# Nanobody variants against a DUF2693 domain-containing protein

The starting design is a 123-residue nanobody, modelled with all three CDR loops against a helix and neighbouring strands of a bacterial DUF2693 domain-containing protein.

Target sequence: MKQKKRPASQTEAMKLRWKKRIVFEKGYTEMCAEWMAERLEALTDHLQYGHAAIAYQKQNGDFKLVKATLIYYEAEFHKKYDPTQIEGAVVYWNVDEQRWTTFQMENFMEWRPIV

Starting design: EVQLVESGGGVVQPGGSLRLSCAASGFTFSVGNMYWYRQAAGIERELIAAIYIDGNTTYVDSVKGRFTISRDNSENTMYLQMNSLRAEDTGLYYCARENPILTGLGIRQRIIWGQGTLVTVSS

The predicted pose of the binder on its target:
């Protein structure tokens, strides 16, 4: 059974911080950054229980498509995953490379679940 | 605290076999990649085998077909079965684990080493 999600006010504050970072780092419209923050919140929720394909741009500009999960996070780090602590770097387990790594939230493009 | 303790080293004749063990504690064994390295005198440590969370294994060419890495998650122990040993396999054998560390800006990887167990292959 999934754990109770954080209070809605805390989630909205989190997404506002993410939106502001995305606008600052990329200069995107407020509407675009808001959409990205919504998608990122859904992604971080999904990754805790499953796998996703994530498309993002690396810091050097190259496109990257990865198979990612957070299902090992609690076992590895001995604490519950808390997306409210994300300042910019989104940590994930890269399934194909078999290692932990990150992408910057402002470089996020899109994701989809992997069944 | 993460700890890795190797055992099973010894003196063996060419063509012989040894089984090394690495007892692990201080982390959830089943969710970590594990490695064997070796170090001959005067040479830097060499990665020789890896076992990943998904169960895949990799080997350096010089040990393929002779060495087999495995693990037993119920015993928190990794093994290296070494067959057809050669003089050039002489060295100090280390088990290792990549230990990810969360930082405020992301994640860093640190290698945790065991003490090593000596393997001597001689006539």
């Amino acid at each position: 059974m999934k754990q109770k999600k954080r209070p809605a006010s805390q989630t909205e504050a989190m997404k506002l911080r993410w939106k502001k970072r995305i606008v600052f780092e990329k200069g995107y419209t407020e509407m675009c950054a808001e959409w990205m923050a919504e998608r990122l919140e859904a992604l971080t929720d999904h990754l805790q229980y499953g796998h996703a394909a994530i498309a993002y741009q690396k810091q050097n500009g190259d496109f990257k498509l990865v198979k990612a999960t957070l299902i090992y996070y609690e076992a590895e780090f001995h604490k519950k995953y808390d997306p409210t602590q994300i300042e910019g770097a989104v940590v994930y387990w890269n399934v194909d490379e078999q290692r932990w790594t990150t992408f910057q939230m402002e470089n996020f493009m899109e994701w989809r679940p992997i069944v | 605290e993460v700890q890795l303790v190797e055992s099973g080293g010894g003196v063996v004749q060419p063509g012989g076999s040894l089984r090394l063990s690495c007892a692990a504690s201080g982390f959830t064994f089943s969710v970590g990649n594990m490695y064997w390295y070796r170090q001959a005198a005067g040479i830097e440590r060499e990665l020789i085998a890896a076992i990943y969370i998904d169960g895949n294994t990799t080997y350096v060419d010089s040990v393929k077909g002779r060495f087999t890495i495995s693990r037993d998650n119920s015993e928190n122990t990794m093994y290296l079965q070494m067959n057809s040993l050669r003089a050039e396999d002489t060295g100090l054998y280390y088990c290792a684990r990549e230990n990810p560390i969360l930082t405020g800006l992301g994640i860093r990887q640190r290698i945790i080493w065991g003490q090593g167990t000596l393997v001597t292959v001689s006539s």

Residues are numbered sequentially along each chain, not by an antibody scheme. In CDR1, T28 and V31 rest on the target helix around A75. N33 and the CDR2 residues Y52, I53 and D54 gather around target Q98, on a strand. In CDR3, R97 forms a salt bridge with target E76, while P100, L102 and I107 cover a largely hydrophobic patch that includes target Y73, F77, V91 and W100.

Nothing here is measured in a lab: both the structures and the effect of each swap are computed predictions. Each variant is made from, and compared with, the best design so far, called the working design.

1. P100V replaces a CDR3 proline that lies against target E76, F77 and W100. The variant shows improved predicted binding and becomes the working design. Valine keeps F77 and W100 but leaves E76, while binder V31 and I107 lose touch with target Y72 and F77, respectively. These losses do not explain the gain, though valine may suit the aromatic pair or relax the loop's backbone.

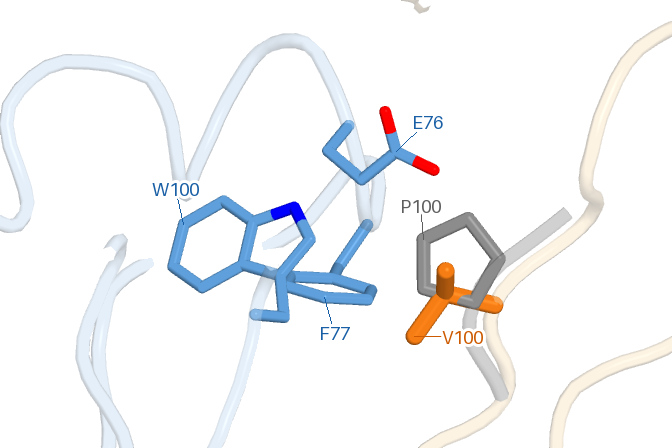
P100V beside target E76, F77 and W100, with the old side chain in gray, the new one in orange and target residues in blue. Each close-up shows one of several predicted models, with close polar atoms joined by dashes; the text goes by what most predictions agree on, which may be fewer bonds.

2. D54L/G106M changes a CDR2 aspartate that touches target Q98 and hydrogen-bonds to it through the backbone, plus a CDR3 glycine that grazes target I86. Adding these swaps should make binding much weaker. No reliable bound structure emerges. Leucine may be a poor neighbour for the polar glutamine, or methionine may crowd the loop.

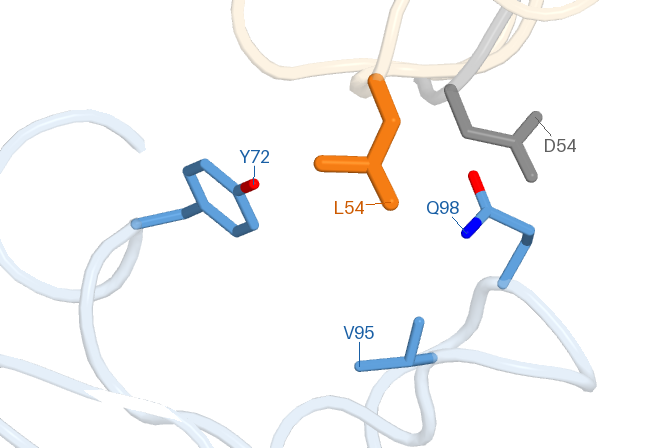
D54L near target Y72, V95 and Q98.

3. N33D/I53V alters two partners of target Q98: N33 hydrogen-bonds to its backbone, and I53 bonds to it through its own backbone while leaning on target Y72 and W93. With both swaps, predicted binding is far poorer. The complex is too uncertain to read, but aspartate lacks asparagine's hydrogen-bond donor, and its charge could be unwelcome beside a backbone carbonyl.

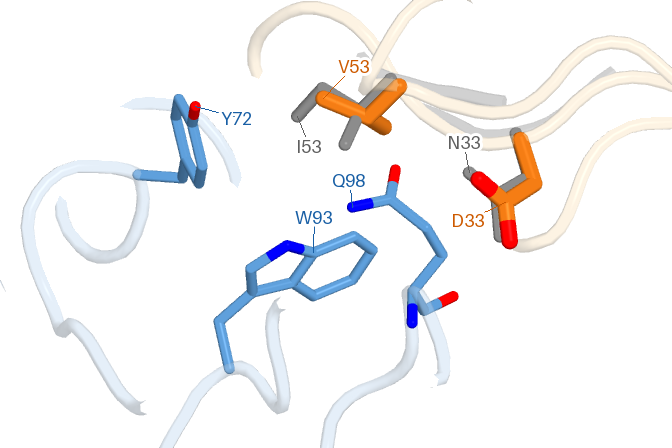
N33D/I53V laid onto the working design's pose, with target Y72, W93 and Q98.

4. I53W/T103L enlarges the CDR2 side chain facing target Y72 and W93 and replaces a CDR3 threonine that brushes target Q85 and I86. Compared with the working design, it is predicted to reduce affinity sharply. The binder cannot be placed with confidence. Tryptophan may be too bulky beside the two aromatics, although T103L could also contribute.

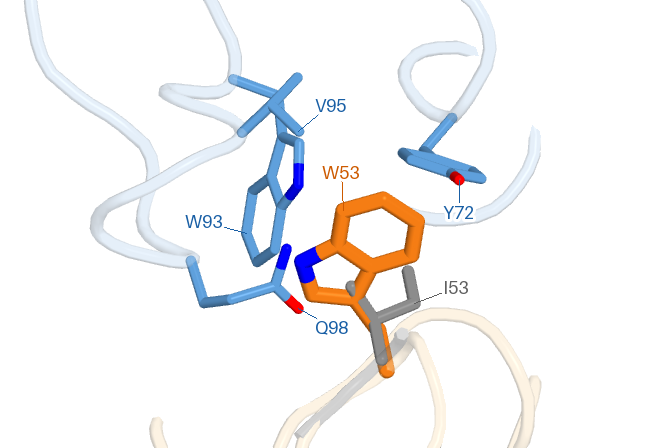
I53W laid onto the working design's pose, with target Y72, W93, V95 and Q98.

5. D54S/L102Q shortens the aspartate beside target Q98 and puts an amide in place of a CDR3 leucine that contacts target Y73, F77 and Q85. The calculations indicate that the pair strongly disfavors complex formation. They give no dependable geometry. A plausible cause is the cost of burying polar glutamine against aromatic rings, but neither swap is tested alone.

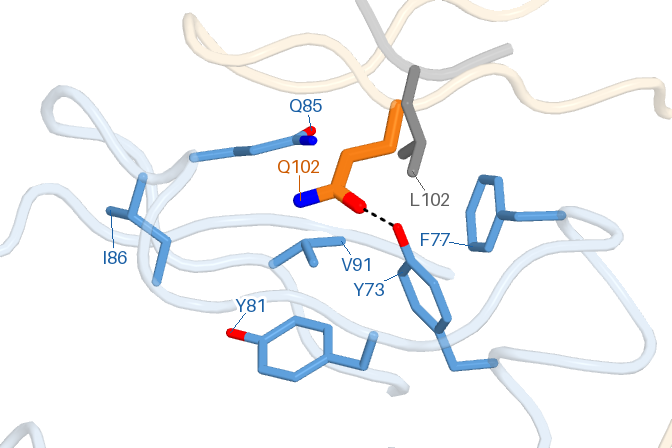
L102Q among target Y73, F77, Y81, Q85, I86 and V91.

6. N33F/I53L replaces the asparagine bonded to the backbone of target Q98 and reshapes the side chain against target Y72 and W93. The variant shows greatly reduced predicted binding, and its placement is unresolved. Like aspartate in variant 3, phenylalanine cannot donate a side-chain hydrogen bond. That suggests a shared cause, though both variants also change binder position 53.

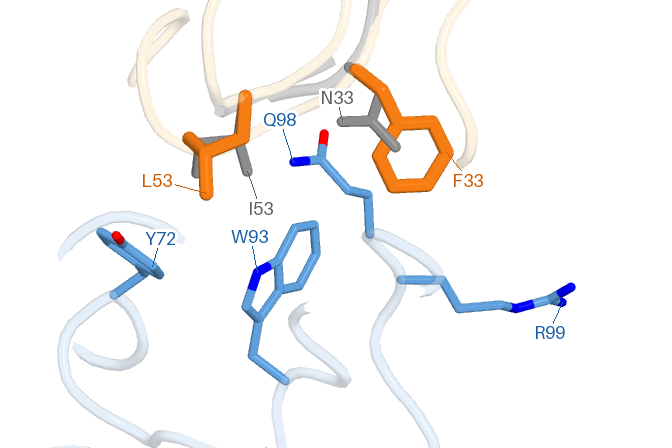
N33F/I53L near target Y72, W93, Q98 and R99.

7. I107N/Q109I changes two CDR3 residues: I107 lies along target W100, T101 and T102, and Q109 only skims W100. Together the swaps should weaken binding considerably. No trustworthy contacts can be assigned. Asparagine probably gives up hydrophobic cover of the target strand, which an isoleucine at the margin may not replace.

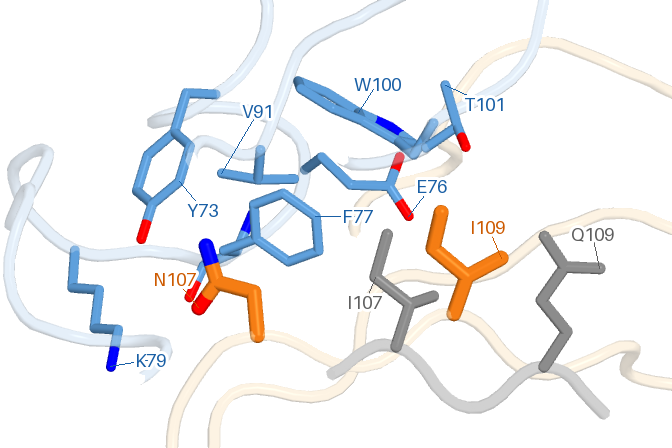
I107N/Q109I laid onto the working design's pose, with target residues including F77, V91, W100 and T101.

8. I53V/I107L trims the isoleucine against target Y72 and W93 and moves the branch point of the one along target W100, T101 and T102. With these swaps, binding is expected to be far better, and both enter the working design. V53 keeps the old contacts, L107 additionally reaches target I86 and V91, and binder V31 regains target Y72. Leucine's wider coverage is a plausible reason, but the credit cannot be divided. Since V53 is accommodated here, N33D becomes the likelier liability in variant 3.

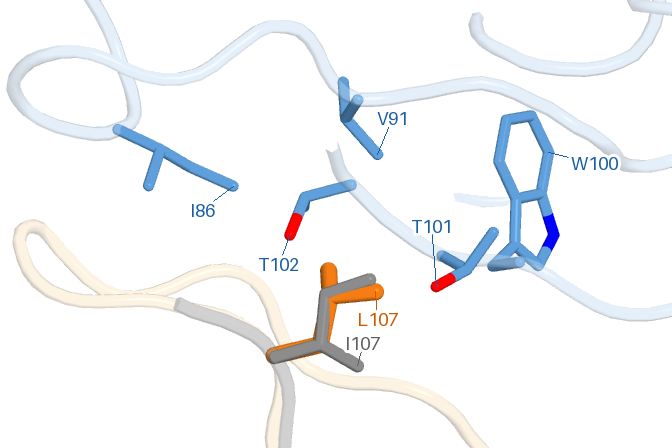
I107L against target I86, V91, W100, T101 and T102.

9. G104Y adds a ring to a CDR3 glycine whose backbone hydrogen-bonds to the backbone of target E87, in a loop. This single swap is predicted to reduce affinity severely. It yields no convincing complex. Glycine probably allows a close approach or a backbone turn that a side chain obstructs.

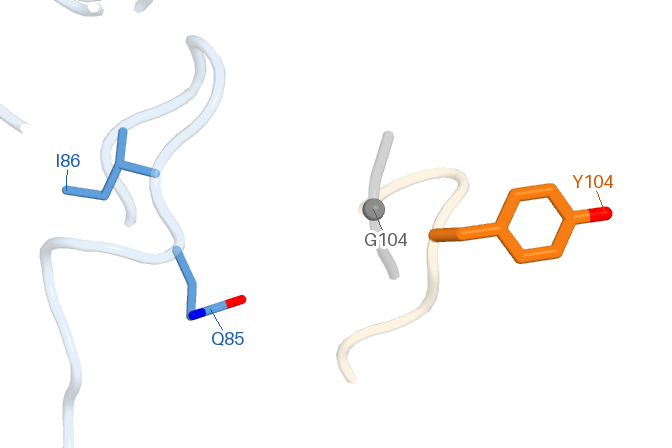
G104Y near target Q85 and I86.

10. V31I/Y52F lengthens the CDR1 valine on target Y72, A75 and E76 and removes the hydroxyl from the CDR2 tyrosine against target Q98. The calculations indicate that this disfavors complex formation. Both new residues keep the same partners, so the contacts leave the decline unexplained.

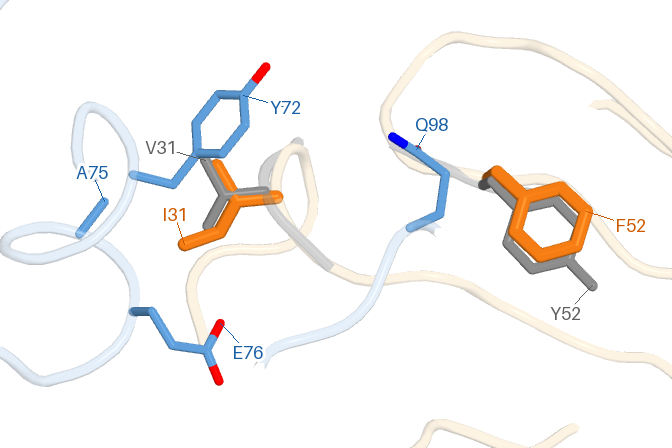
V31I/Y52F beside target Y72, A75, E76 and Q98.

11. T28W/L102F replaces a CDR1 threonine that touches target A75 and hydrogen-bonds to its backbone, along with the leucine on target Y73, F77 and Q85. The variant shows much lower predicted binding, with no well-defined arrangement. The threonine's hydrogen bond may be missed, or either ring may be too large for its site.

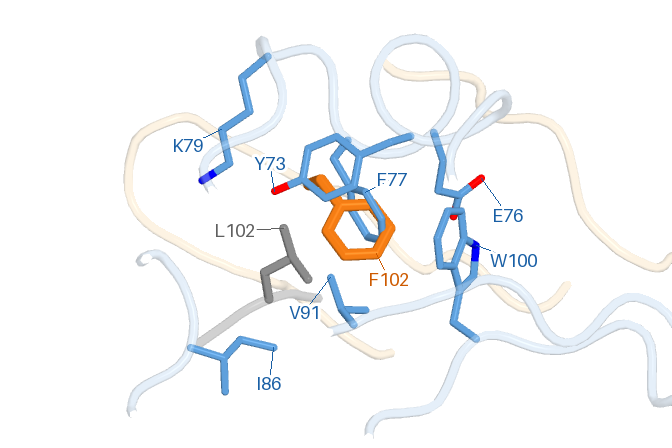
L102F laid onto the working design's pose, with target residues including Y73, F77, I86 and V91.

12. T28F changes only the threonine bonded to target A75. This swap should make binding far weaker. The binder's position is again uncertain. The helix appears to prefer a small hydrogen-bonding partner to a bulky ring, which could also account for variant 11 and leaves the effect of L102F open.

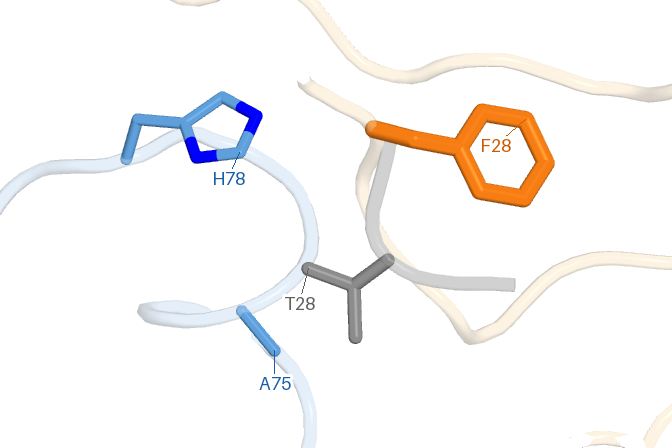
T28F laid onto the working design's pose, with target A75 and H78.

13. Y52V exchanges the tyrosine resting on target Q98 for a short, branched residue. If it is made, binding is expected to be much poorer. Valine still touches Q98, so contact alone seems insufficient. A broad, flat ring may cover the glutamine more effectively.

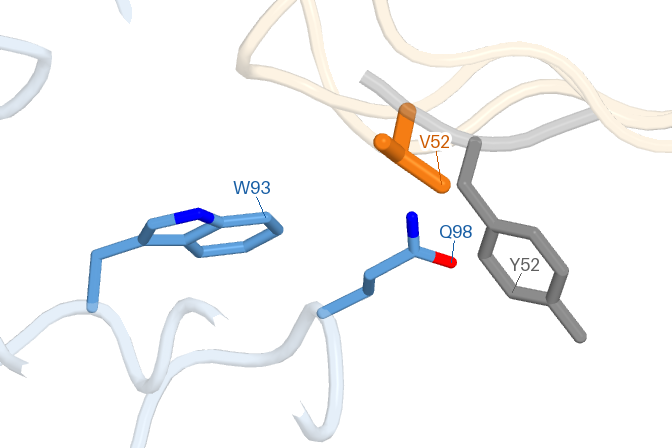
Y52V near target W93 and Q98.

14. V100W/L105W puts tryptophans in place of the CDR3 valine on target F77 and W100 and a leucine in marginal contact with target I86. The pair is predicted to reduce affinity greatly. Binder W100 keeps both aromatic partners, adds target E76 and R99, and makes a backbone hydrogen bond to E76, while W105 finds no steady partner. Binder L107 gains target F77, but L102, G104 and L107 lose their respective links to target Q85, E87 and I86. The added bulk seems to pry CDR3 off that target loop, outweighing the local gains.

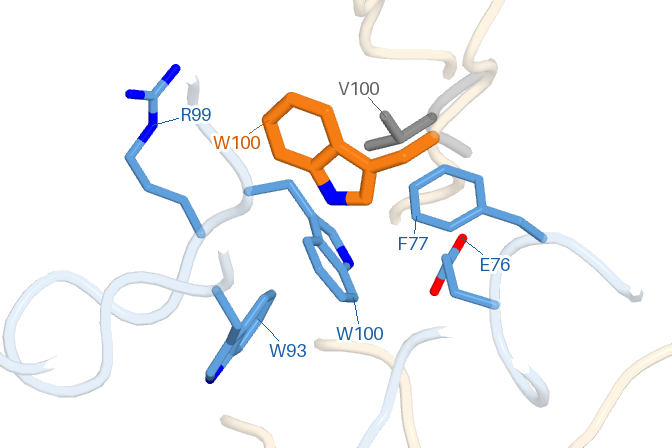
Binder swap V100W among target E76, F77, W93, R99 and W100.

15. V100P restores the starting proline in place of the valine against target F77 and W100. The calculations indicate that the reversal strongly disfavors complex formation, and they settle on no reliable structure. The direction agrees with variant 1. Proline's constrained backbone may keep CDR3 from adopting its best-fitting shape.

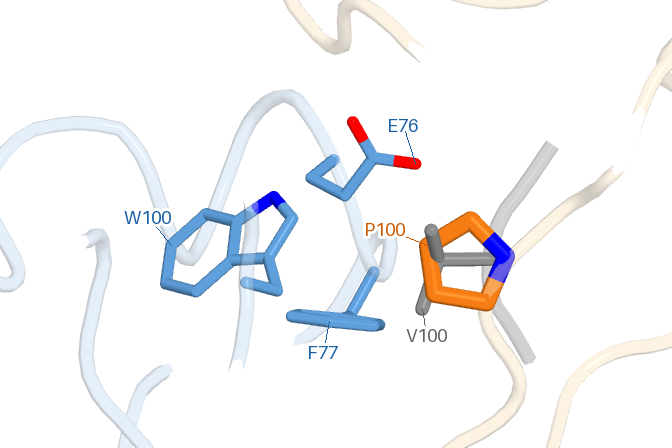
V100P beside target E76, F77 and W100.

16. Y52G/G104V strips away the ring on target Q98 and adds a branched side chain to the glycine bonded to target E87. The variant shows sharply reduced predicted binding. Its contacts cannot be read with confidence. Variants 9 and 13 suggest that either swap could be costly, through lost cover of Q98 or crowding at the target loop.

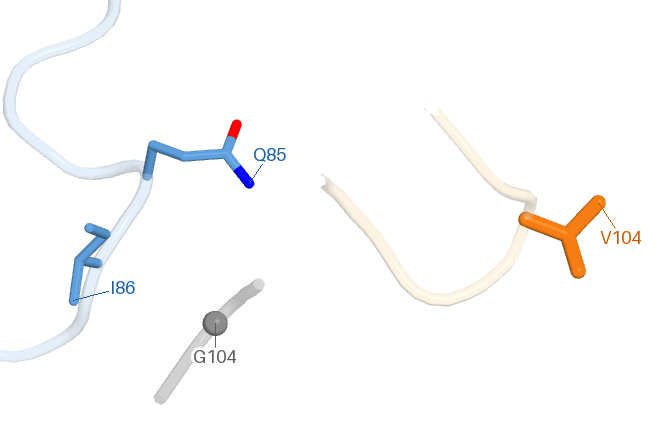
G104V laid onto the working design's pose, with target Q85 and I86.

17. G32S/D54S places serines at a CDR1 glycine with no stable target contact and at the aspartate that touches target Q98 and bonds to it through the backbone. Adding them should make binding tighter, and both are kept. S32 grazes target E76, and S54 retains the old contacts while adding a hydrogen bond to Q98. Binder L107 loses target I86. The new bond may explain the gain, though S32 could contribute. Serine's acceptability here also points to L102Q as the problem in variant 5.

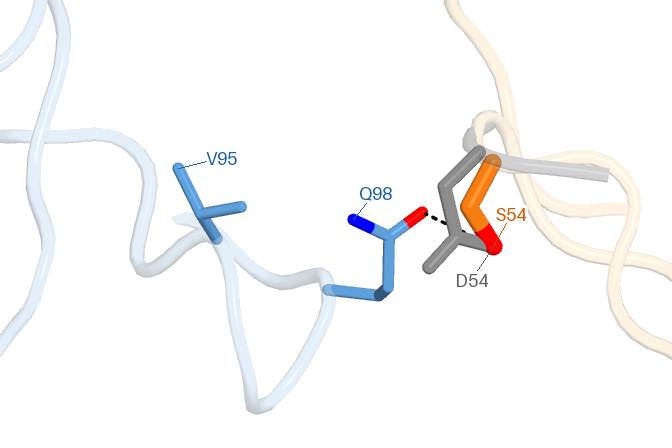
D54S beside target V95 and Q98.

The best design overall is variant 17, which carries G32S/I53V/D54S/V100 in its first four changed positions and leucine at the fifth, or in full G32S/I53V/D54S/P100V/I107L. Its modelled interface is confident, and its predicted binding is far better than that of the start.

Final design: EVQLVESGGGVVQPGGSLRLSCAASGFTFSVSNMYWYRQAAGIERELIAAIYVSGNTTYVDSVKGRFTISRDNSENTMYLQMNSLRAEDTGLYYCARENVILTGLGLRQRIIWGQGTLVTVSS

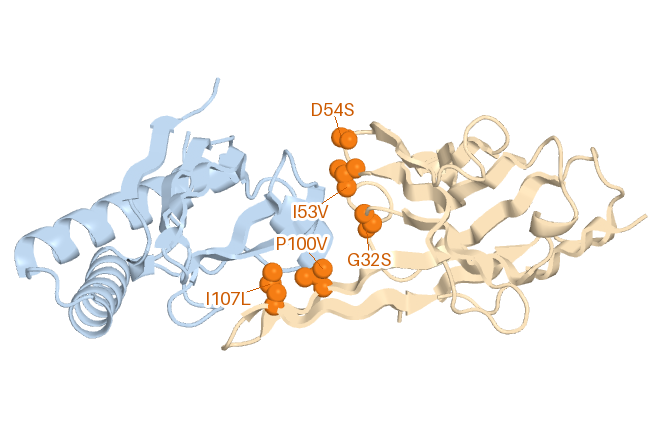
The whole final complex, with the target in pale blue, the binder in pale orange and side chains that differ from the start as orange spheres.

The predictions favor medium-sized aliphatic side chains on this target's aromatic surfaces. Binder V100 sits on target F77 and W100, L102 on Y73 and F77, L107 on V91 and W100 to T102, and V53 on Y72 and W93. Variants with polar or aromatic residues at these binder positions fare poorly, although each carries a second swap.

Around target Q98, the favored binder residues are asparagine at 33, tyrosine at 52 and serine at 54, combining hydrogen bonds with a flat ring. The target helix is held by a small hydrogen-bonding threonine at binder 28, valine at 31 and the salt bridge from R97, which is never varied. Glycine at binder 104 supplies the backbone link to target E87.

The clearest things to avoid come from single swaps: a bulky ring at binder 28 or 104, a short branched residue at 52, and proline at 100. Overall, the predictions reward modest changes in shape that keep the helix, the strands and the E87 loop engaged together.